User: The target is a cell wall hydrolase from a Nitrospirales bacterium, possibly just one domain of it.

Target sequence: MPLQMIHPKDSTHSDDTLAALTIYLEARGESFAGKLAVAAVIRNRMTHKYHSDGTVKGTVLRAKQFEPWMGRNPEEVKFDQTNRIMQESLLAWRLVQDGRKVVDGAVLFYNPQLVKTPRWAQVNRKVAKIGGHEFFNKHTI

Starting antibody Fv, numbered sequentially along each chain: VH: EVQLVESGGGLVQPGGSLRLSCAASEFTISKYGMSWVRQAPGKGLEWVSVIHFFGFTNYADSVKGRFTISRDNSKNTLYLQMNSLRAEDTGVYYCARSRYLAMDYWGQGTLVTVSS VL: DIQMTQSPSSLSASVGDRVTITCQASQDVVNFLNWYQQKPGKAPKLLIFDADKLHTGVPSRFSASGSGTDFTFTISSLQPEDIATYYCHQFATLLWTFGQGTRLEIK

In silico complex, binder last:
């Protein structure tokens, strides 16, 4: 499937803002360690081209990959730049971009308290649990 | 070489105010997290506050509402405004630079004494 | 708040001894833990970051390990210049906390 972008050329969000919004919506109730872990999944996908073209937009806006953007335009999401959780999410993203490592090479995560166990969680190696989220590497070797 | 020089410490009465400064050289403070850490005489380290690279701040509960961390990027200087000072605020105040949330450079500290 | 408890609070050891200090977190901090050294009358100095990684220029006799809630700091062969107080520091939350410190003296 080719990458689908809701607003590929007309998006006003910077890469940092879009990554931080994704982390915010995925992990708003998680500790800072949890936000870092979600940020690391985004970066790992970019690095390994796992459901990603190597860009933030081509990773987080890729169809059916990140729940917050399934059927939702990033431009429709209201947020306060001074919001503490948004600031924590941006910090997590910047640390990961600077090389902060966490959750090994995980490229998948879900919250088992909120969603049914996905098929990929049954066949891939769990590398961490942080807060309510479980993190998985695609590595089976 | 990175240098951090604190100033503004001194003797102040309870309820008083004091502003600490930390002059930074050989790096741009707006690109890093900057922190204040204090140490009461004969006691351990206590984190006080941080200002992150994009301006977001966090405070220890013991100082929240009384202390304000800020910076002047044009002067490459970090500040700590301390209001409603109490005896338990007495100590040496260090400023520190953070990279990856590790405080990798520290100043030599400035002494604050809160006493009648 | 995450409380950090160091053990022991103080110790004396001889030059050449292996020294071990522990730090216990009241909640899971993953590997978000640093170790600092403070020599008498001096500012603190970063030794270990991310639970087990040596900061640049730190001698190899220093090491650390752990994850979750239990962390260990080790000096493999104590030297006279290692007289200091040692602190662990968690940053798993943005309300950072230090352990109470471990004062190390040479016999």
């Amino acid at each position: 499937m080719p990458l689908q972008m809701i607003h590929p050329k007309d998006s006003t969000h910077s890469d940092d803002t879009l990554a931080a919004l994704t982390i915010y919506l995925e992990a708003r109730g998680e500790s800072f360690a949890g936000k870092l872990a979600v940020a690391a999944v985004i970066r790992n996908r970019m690095t390994h081209k796992y459901h990603s073209d190597g860009t933030v937009k081509g990773t987080v806006l890729r169809a059916k990959q990140f729940e917050p953007w399934m059927g939702r335009n990033p431009e429709e999401v209201k947020f306060d730049q001074t919001n503490r959780i948004m600031q924590e999410s941006l910090l997590a993203w910047r640390l990961v971009q600077d090389g902060r490592k966490v959750v090994d090479g995980a490229v998948l995560f879900y919250n088992p308290q909120l969603v049914k166990t996905p098929r990929w969680a049954q066949v891939n190696r769990k590398v961490a649990k942080i807060g309510g989220h479980e993190f998985f590497n695609k590595h089976t070797i | 070489e990175v240098q951090l020089v604190e100033s503004g410490g001194g003797l102040v009465q309870p309820g008083g105010s004091l502003r600490l400064s930390c002059a930074a050289s050989e790096f741009t403070i707006s690109k890093y997290g900057m922190s204040w850490v204090r140490q009461a005489p004969g006691k351990g380290l206590e984190w006080v506050s941080v200002i992150h690279f994009f301006g977001f701040t966090n405070y220890a509960d013991s100082v929240k509402g009384r202390f304000t961390i800020s910076r002047d990027n044009s002067k490459n200087t970090l500040y700590l405004q301390m209001n409603s000072l109490r005896a338990e605020d007495t100590g040496v105040y260090y400023c520190a630079r953070s990279r990856y949330l590790a405080m990798d450079y520290w100043g030599q500290g400035t002494l604050v004494t809160v006493s009648s | 708040d995450i409380q950090m408890t160091q053990s022991p609070s103080s110790l004396s050891a001889s030059v050449g001894d292996r020294v071990t200090i522990t730090c216990q977190a009241s909640q899971d901090v993953v590997n978000f833990l640093n170790w600092y050294q403070q020599k008498p009358g001096k500012a603190p100095k970063l030794l270990i970051f991310d639970a087990d990684k040596l900061h640049t220029g730190v001698p190899s006799r220093f090491s650390a390990s752990g994850s979750g809630t239990d962390f260990t700091f080790t000096i493999s062969s104590l030297q006279p210049e290692d007289i200091a107080t040692y602190y662990c520091h968690q940053f798993a939350t943005l309300l950072w906390t230090f352990g109470q410190g471990t004062r190390l003296e040479i016999k």

All structures and binding outcomes here are computed predictions, not measurements.

The first round is heavy-chain A102Y, in CDR-H3, where the alanine has no lasting contact with the target. What happens to predicted binding?

Expert: It likely goes up by a large margin, and A102Y enters the baseline. The tyrosine only grazes target R100, which hardly explains so large a gain. The ring may help support the neighboring loops.

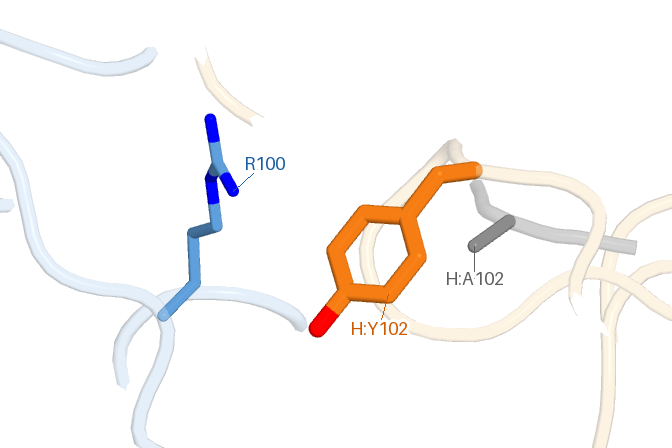
Heavy-chain A102Y beside target R100, with the old side chain in gray, the new one in orange and the target in blue. Only one of the repeated predictions is pictured each time, with dashes for its possible hydrogen bonds; a bond that most other predictions lack is treated as absent in the text.

User: Light-chain D28 in CDR-L1 makes no regular contact either. Does D28Y raise, lower or preserve predicted binding?

Expert: It lowers it, so the aspartate stays. The tyrosine just brushes target K129. Losing a negative charge near that lysine may cost more than the ring returns.

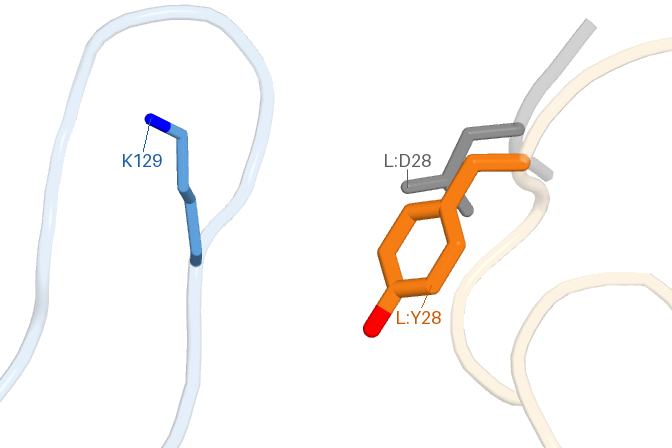
Light-chain D28Y with target K129.

User: Heavy-chain M103 in CDR-H3 does not engage the target. Does M103L show enhanced predicted affinity over the baseline?

Expert: No, it is comparable, and the mutation is not kept. Leucine also stays clear of the target, and one hydrophobic side chain seems to serve as well as the other.

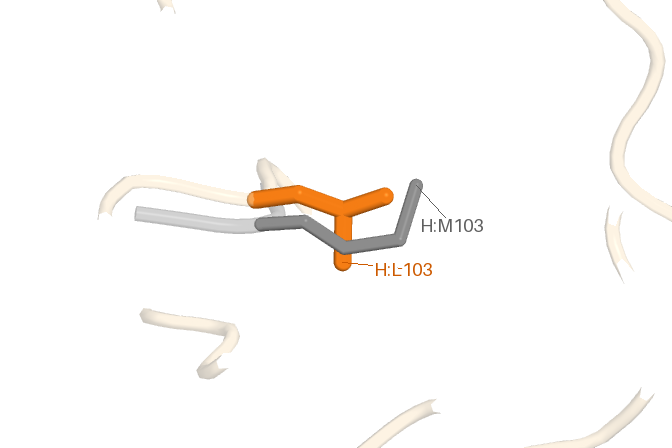
Heavy-chain M103L, with no target residue near enough to show.

User: Heavy-chain F53 in CDR-H2 rests against target R94. What is expected of binding with F53A?

Expert: It likely stays put, and the baseline keeps its phenylalanine. Alanine loses the contact with R94, which suggests that this contact contributes little in the current design.

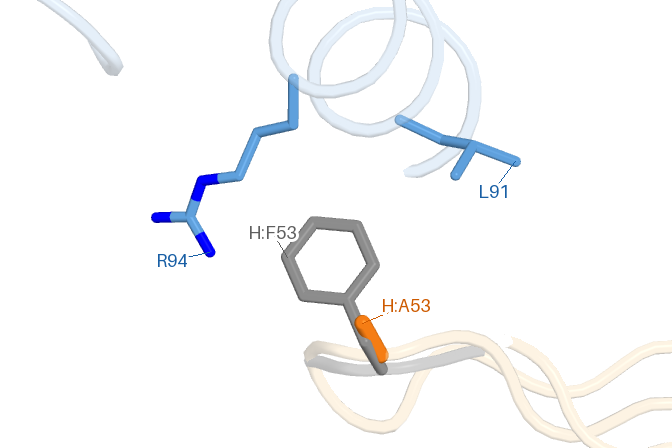
Heavy-chain F53A with target L91 and R94.

User: Light-chain F32 in CDR-L1 sits against target A33, L36 and V102. Is F32E predicted to raise, lower or preserve binding?

Expert: It is predicted to lower it sharply and is dropped. The variant yields no reliable bound arrangement, so its contacts cannot be read. A charged carboxylate is probably a poor match for this nonpolar patch.

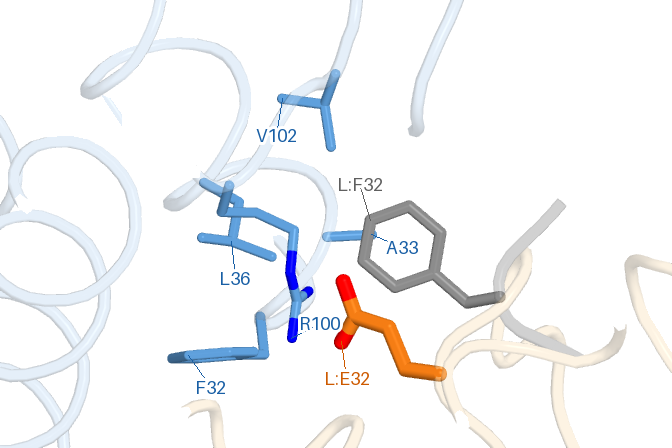
Light-chain F32E with target F32, A33, L36, R100 and V102.

User: At the same position, does light-chain F32I improve computed affinity over the baseline?

Expert: No, it is greatly diminished, and F32 stays. Again the binder cannot be placed with confidence. Isoleucine is hydrophobic, so that property alone seems insufficient, and the patch may need the breadth of a flat ring.

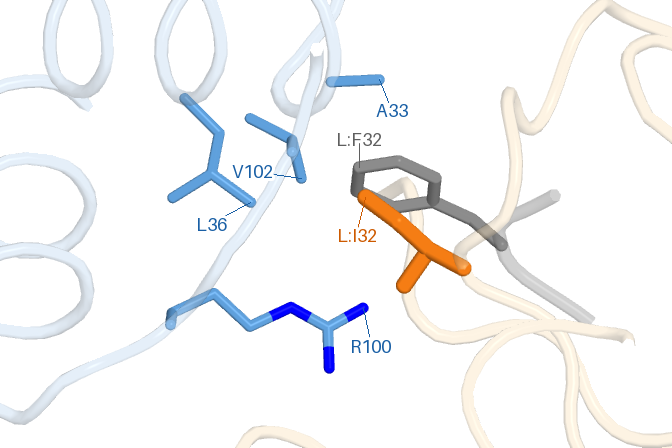
Light-chain F32I with target A33, L36, R100 and V102.

User: Heavy-chain G55 in CDR-H2 has no persistent target contact. How does G55N affect modelled binding?

Expert: It likely goes up, and G55N joins A102Y in the baseline. The asparagine itself stays off the target, but heavy-chain F53 now reaches target L91, and heavy-chain F54 reaches target Q87. Asparagine tolerates many turn conformations that glycine favors while being less flexible, so it may steady the loop against the target helix.

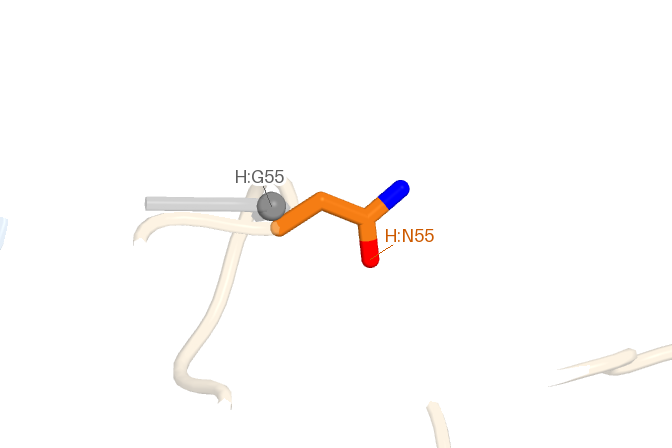
Heavy-chain G55N, with no target residue within drawing distance.

User: Heavy-chain Y102 lightly touches target R100. Does Y102W raise, lower or preserve expected binding?

Expert: It preserves it, and the tyrosine remains. Tryptophan lies more fully against R100, but light-chain F91 loses its own contact with that arginine, so the two effects may cancel. Either aromatic appears to work where alanine does much less.

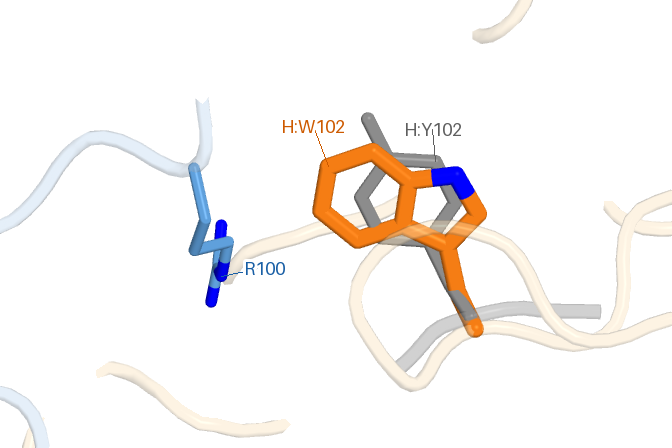
Heavy-chain Y102W with target R100.

User: Light-chain F91 in CDR-L3 lies against target R100. Does F91V have higher predicted affinity than the baseline?

Expert: No, it is far lower, so F91 is retained. Valine falls short of the target, and light-chain F32 meets R100 instead. Light-chain A92 loses its backbone hydrogen bond to target F32, and the heavy-chain contacts gained with G55N disappear. Since the tryptophan variant tolerates losing the contact between F91 and R100, this ring probably also braces the wider binding surface.

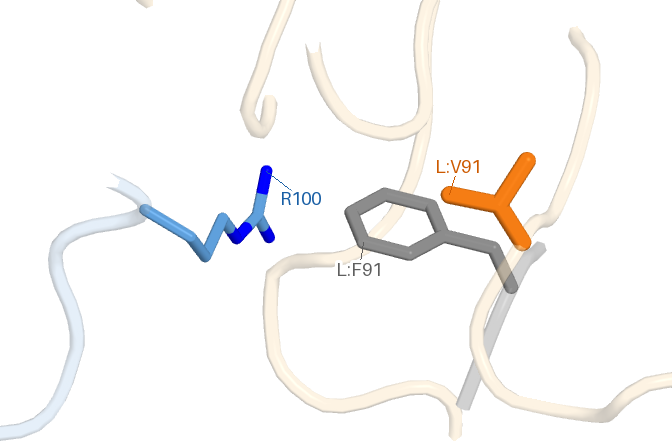
Light-chain F91V with target R100.

User: Heavy-chain F56 in CDR-H2 covers target R84, Q87, E88 and L91. What happens to predicted binding with F56L?

Expert: It likely goes down, and the baseline is unchanged. Leucine keeps Q87 and L91 but gives up R84 and E88. Heavy-chain F53 leaves target L95, heavy-chain F54 leaves Q87, and light-chain A92 loses its backbone bond to target F32. The smaller side chain seems unable to span this stretch of helix.

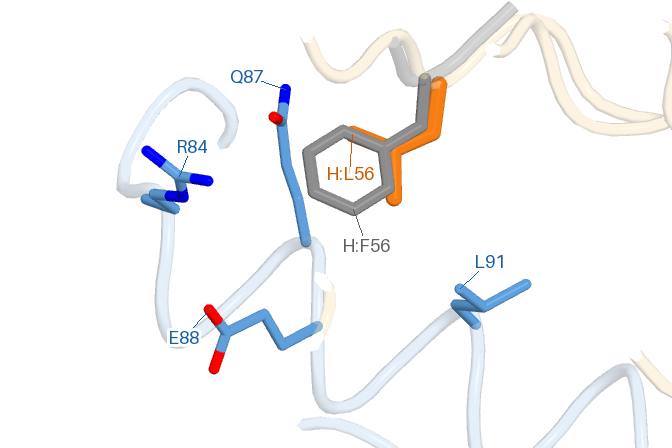
Heavy-chain F56L with target R84, Q87, E88 and L91.

User: Nearby, heavy-chain F54 contacts target Q87, L90 and L91. Should F54A raise, lower or preserve computed binding?

Expert: It should lower it, and it is not adopted. Alanine loses those contacts and only skims target R94. The likely cost is uncovering the leucines, whose nonpolar surface suits a large hydrophobic partner.

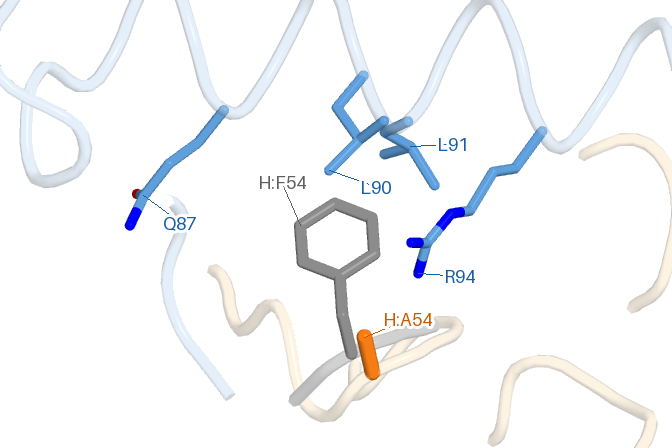
Heavy-chain F54A with target Q87, L90, L91 and R94.

User: Back at heavy-chain F56, with its contacts from target R84 to L91, does F56Y enhance predicted affinity?

Expert: No, it diminishes it, so phenylalanine stays. Tyrosine holds on to Q87 alone, while heavy-chain F53 comes off L91 and heavy-chain F54 comes off Q87. The added hydroxyl may force the ring to shift. Together with the leucine result, this suggests a site closely fitted to phenylalanine.

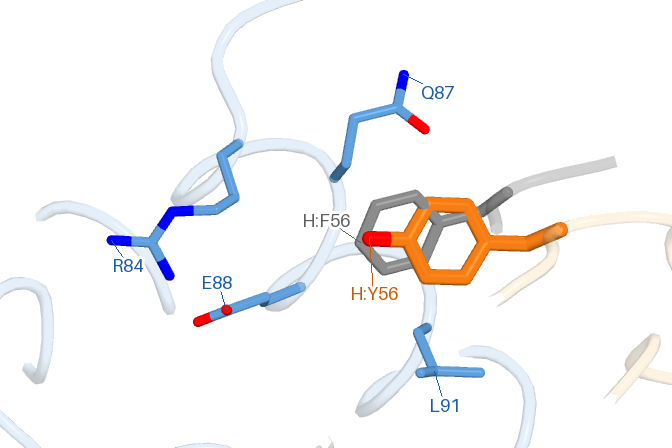
Heavy-chain F56Y with target R84, Q87, E88 and L91.

User: Heavy-chain T57 in CDR-H2 forms a backbone hydrogen bond to target R84. What is expected of binding with T57I?

Expert: It likely goes down, and T57 is kept. The bond gives way to a faint touch, and heavy-chain F54 loses target Q87. A new salt bridge between heavy-chain R99 and target D98 does not make up the difference. The bulkier side chain may nudge the backbone out of position.

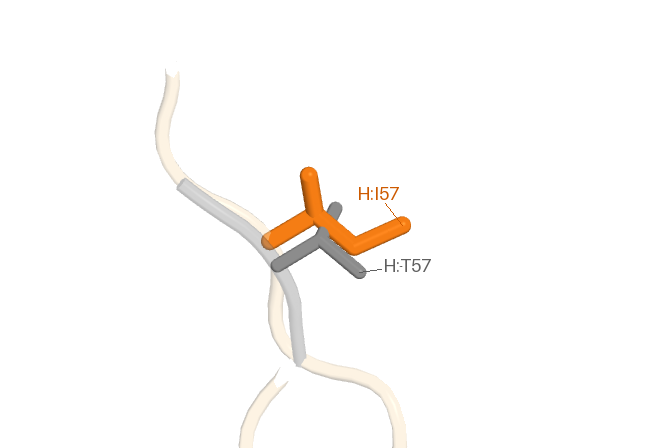
Heavy-chain T57I, with no target residue close enough to appear.

User: Light-chain L94 in CDR-L3 nestles against target F32, E88 and L91. Does L94I raise, lower or preserve modelled binding?

Expert: It lowers it substantially and is set aside. Isoleucine still meets target F32 and E88 but trades L91 for R84. Heavy-chain F53 loses target L91 and L95, and heavy-chain F54 loses Q87, although the salt bridge from heavy-chain R99 to target D98 appears again. The two side chains are the same size, so branching closer to the backbone probably spoils the fit.

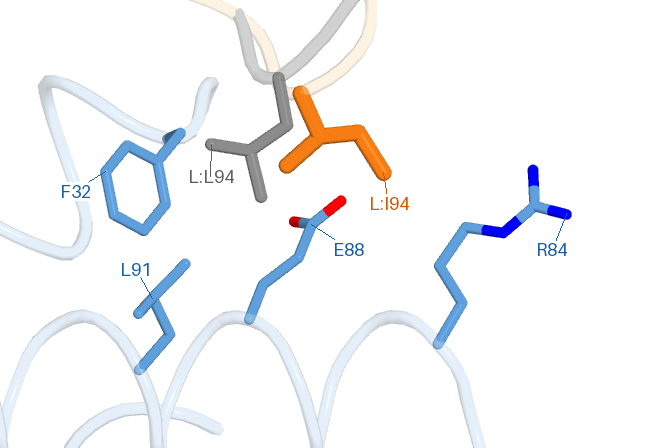
Light-chain L94I with target F32, R84, E88 and L91.

User: Light-chain A92 in CDR-L3 makes backbone-to-backbone hydrogen bonds with target F32 and A33. Does A92F show enhanced predicted affinity over the baseline?

Expert: Yes, it is enhanced, and A92F is carried forward with A102Y and G55N. Of those bonds, the one to A33 remains, and the new ring lies against target S31, A33 and I130. Light-chain F32 also trades target L36 for I130. The gain plausibly comes from burying surface that alanine cannot reach.

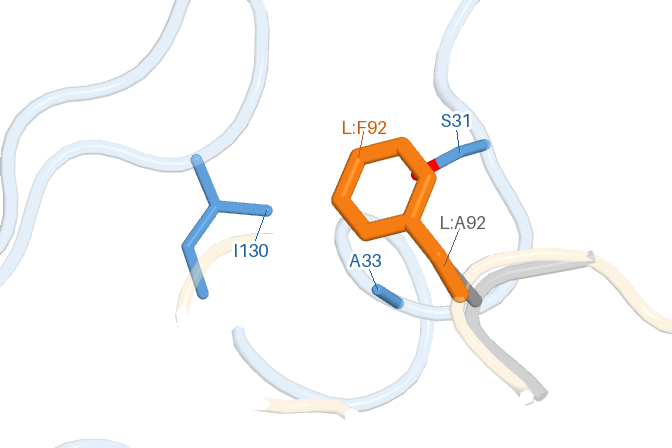
Light-chain A92F with target S31, A33 and I130.

User: Light-chain V30 in CDR-L1 also contacts target I130. What happens to computed binding with V30L?

Expert: It likely goes down, so valine stays. Leucine still touches I130, but light-chain F32 slips off that residue and returns to target L36. The longer side chain may crowd the cluster around I130.

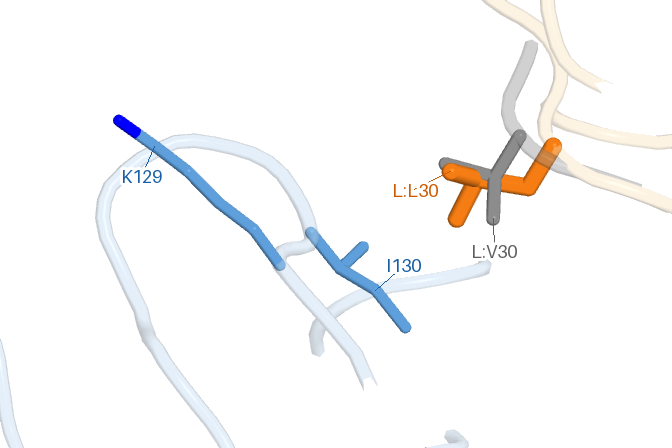
Light-chain V30L with target K129 and I130.

User: Light-chain F32 now sits against target A33, V102 and I130. Is F32N predicted to raise, lower or preserve binding?

Expert: It is predicted to lower it steeply, and the baseline stands. Asparagine makes only glancing contact with target A33 and R100, and a new hydrogen bond from heavy-chain N58 to target R84 does not compensate. As with glutamate and isoleucine, the likely problem is the missing ring over a nonpolar patch.

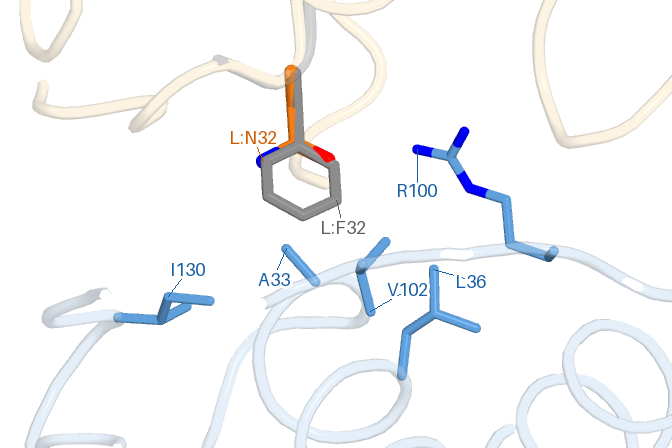
Light-chain F32N with target A33, L36, R100, V102 and I130.

User: Which design comes out best overall?

Expert: The one combining heavy-chain G55N/A102Y with light-chain A92F. It is predicted to bind far better than the starting antibody, with a confidently modelled interface.

Final sequence: VH: EVQLVESGGGLVQPGGSLRLSCAASEFTISKYGMSWVRQAPGKGLEWVSVIHFFNFTNYADSVKGRFTISRDNSKNTLYLQMNSLRAEDTGVYYCARSRYLYMDYWGQGTLVTVSS VL: DIQMTQSPSSLSASVGDRVTITCQASQDVVNFLNWYQQKPGKAPKLLIFDADKLHTGVPSRFSASGSGTDFTFTISSLQPEDIATYYCHQFFTLLWTFGQGTRLEIK

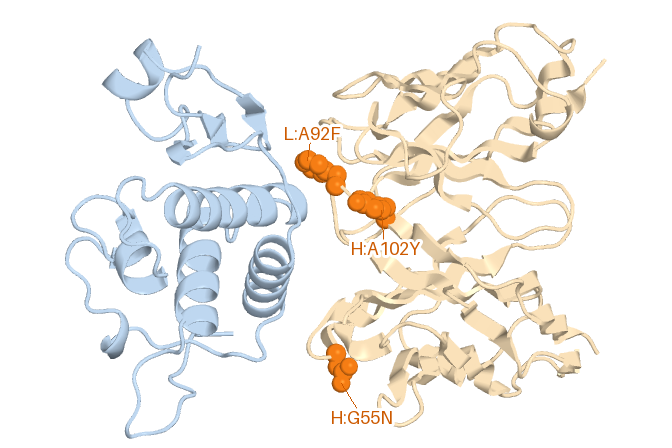
The whole final complex, with the target in pale blue, the binder in pale orange and the side chains that differ from the start as orange spheres.

User: What does this target want from a binder?

Expert: The predictions favor closely fitted aromatic and hydrophobic side chains over a few adjoining patches. Along the target helix from R84 to L95, they favor phenylalanine at heavy-chain 54 and 56, leucine at light-chain 94, asparagine in the turn at heavy-chain 55, and threonine at heavy-chain 57 with its backbone bond to R84. Heavy-chain H52 and L101 also touch this helix but are untested. Heavy-chain F53 tolerates alanine before G55N, though it is not retested once its contacts broaden.

Around target R100, the predictions favor phenylalanine at light-chain 91 and tyrosine or tryptophan at heavy-chain 102. Light-chain D50 forms a salt bridge with that arginine, and heavy-chain Y100 hydrogen-bonds to the backbone of target D98, both also untested. Over target A33, V102 and I130, the favored arrangement is phenylalanine at light-chain 32 and 92 beside a compact valine at light-chain 30.

The predictions argue against removing the ring at light-chain 32 or 91, or at heavy-chain 54 or 56, and against replacing light-chain D28 with tyrosine. Even conservative swaps such as heavy-chain F56Y and light-chain L94I or V30L reduce predicted binding, and an extra salt bridge or hydrogen bond does not rescue the variants whose packing is disturbed.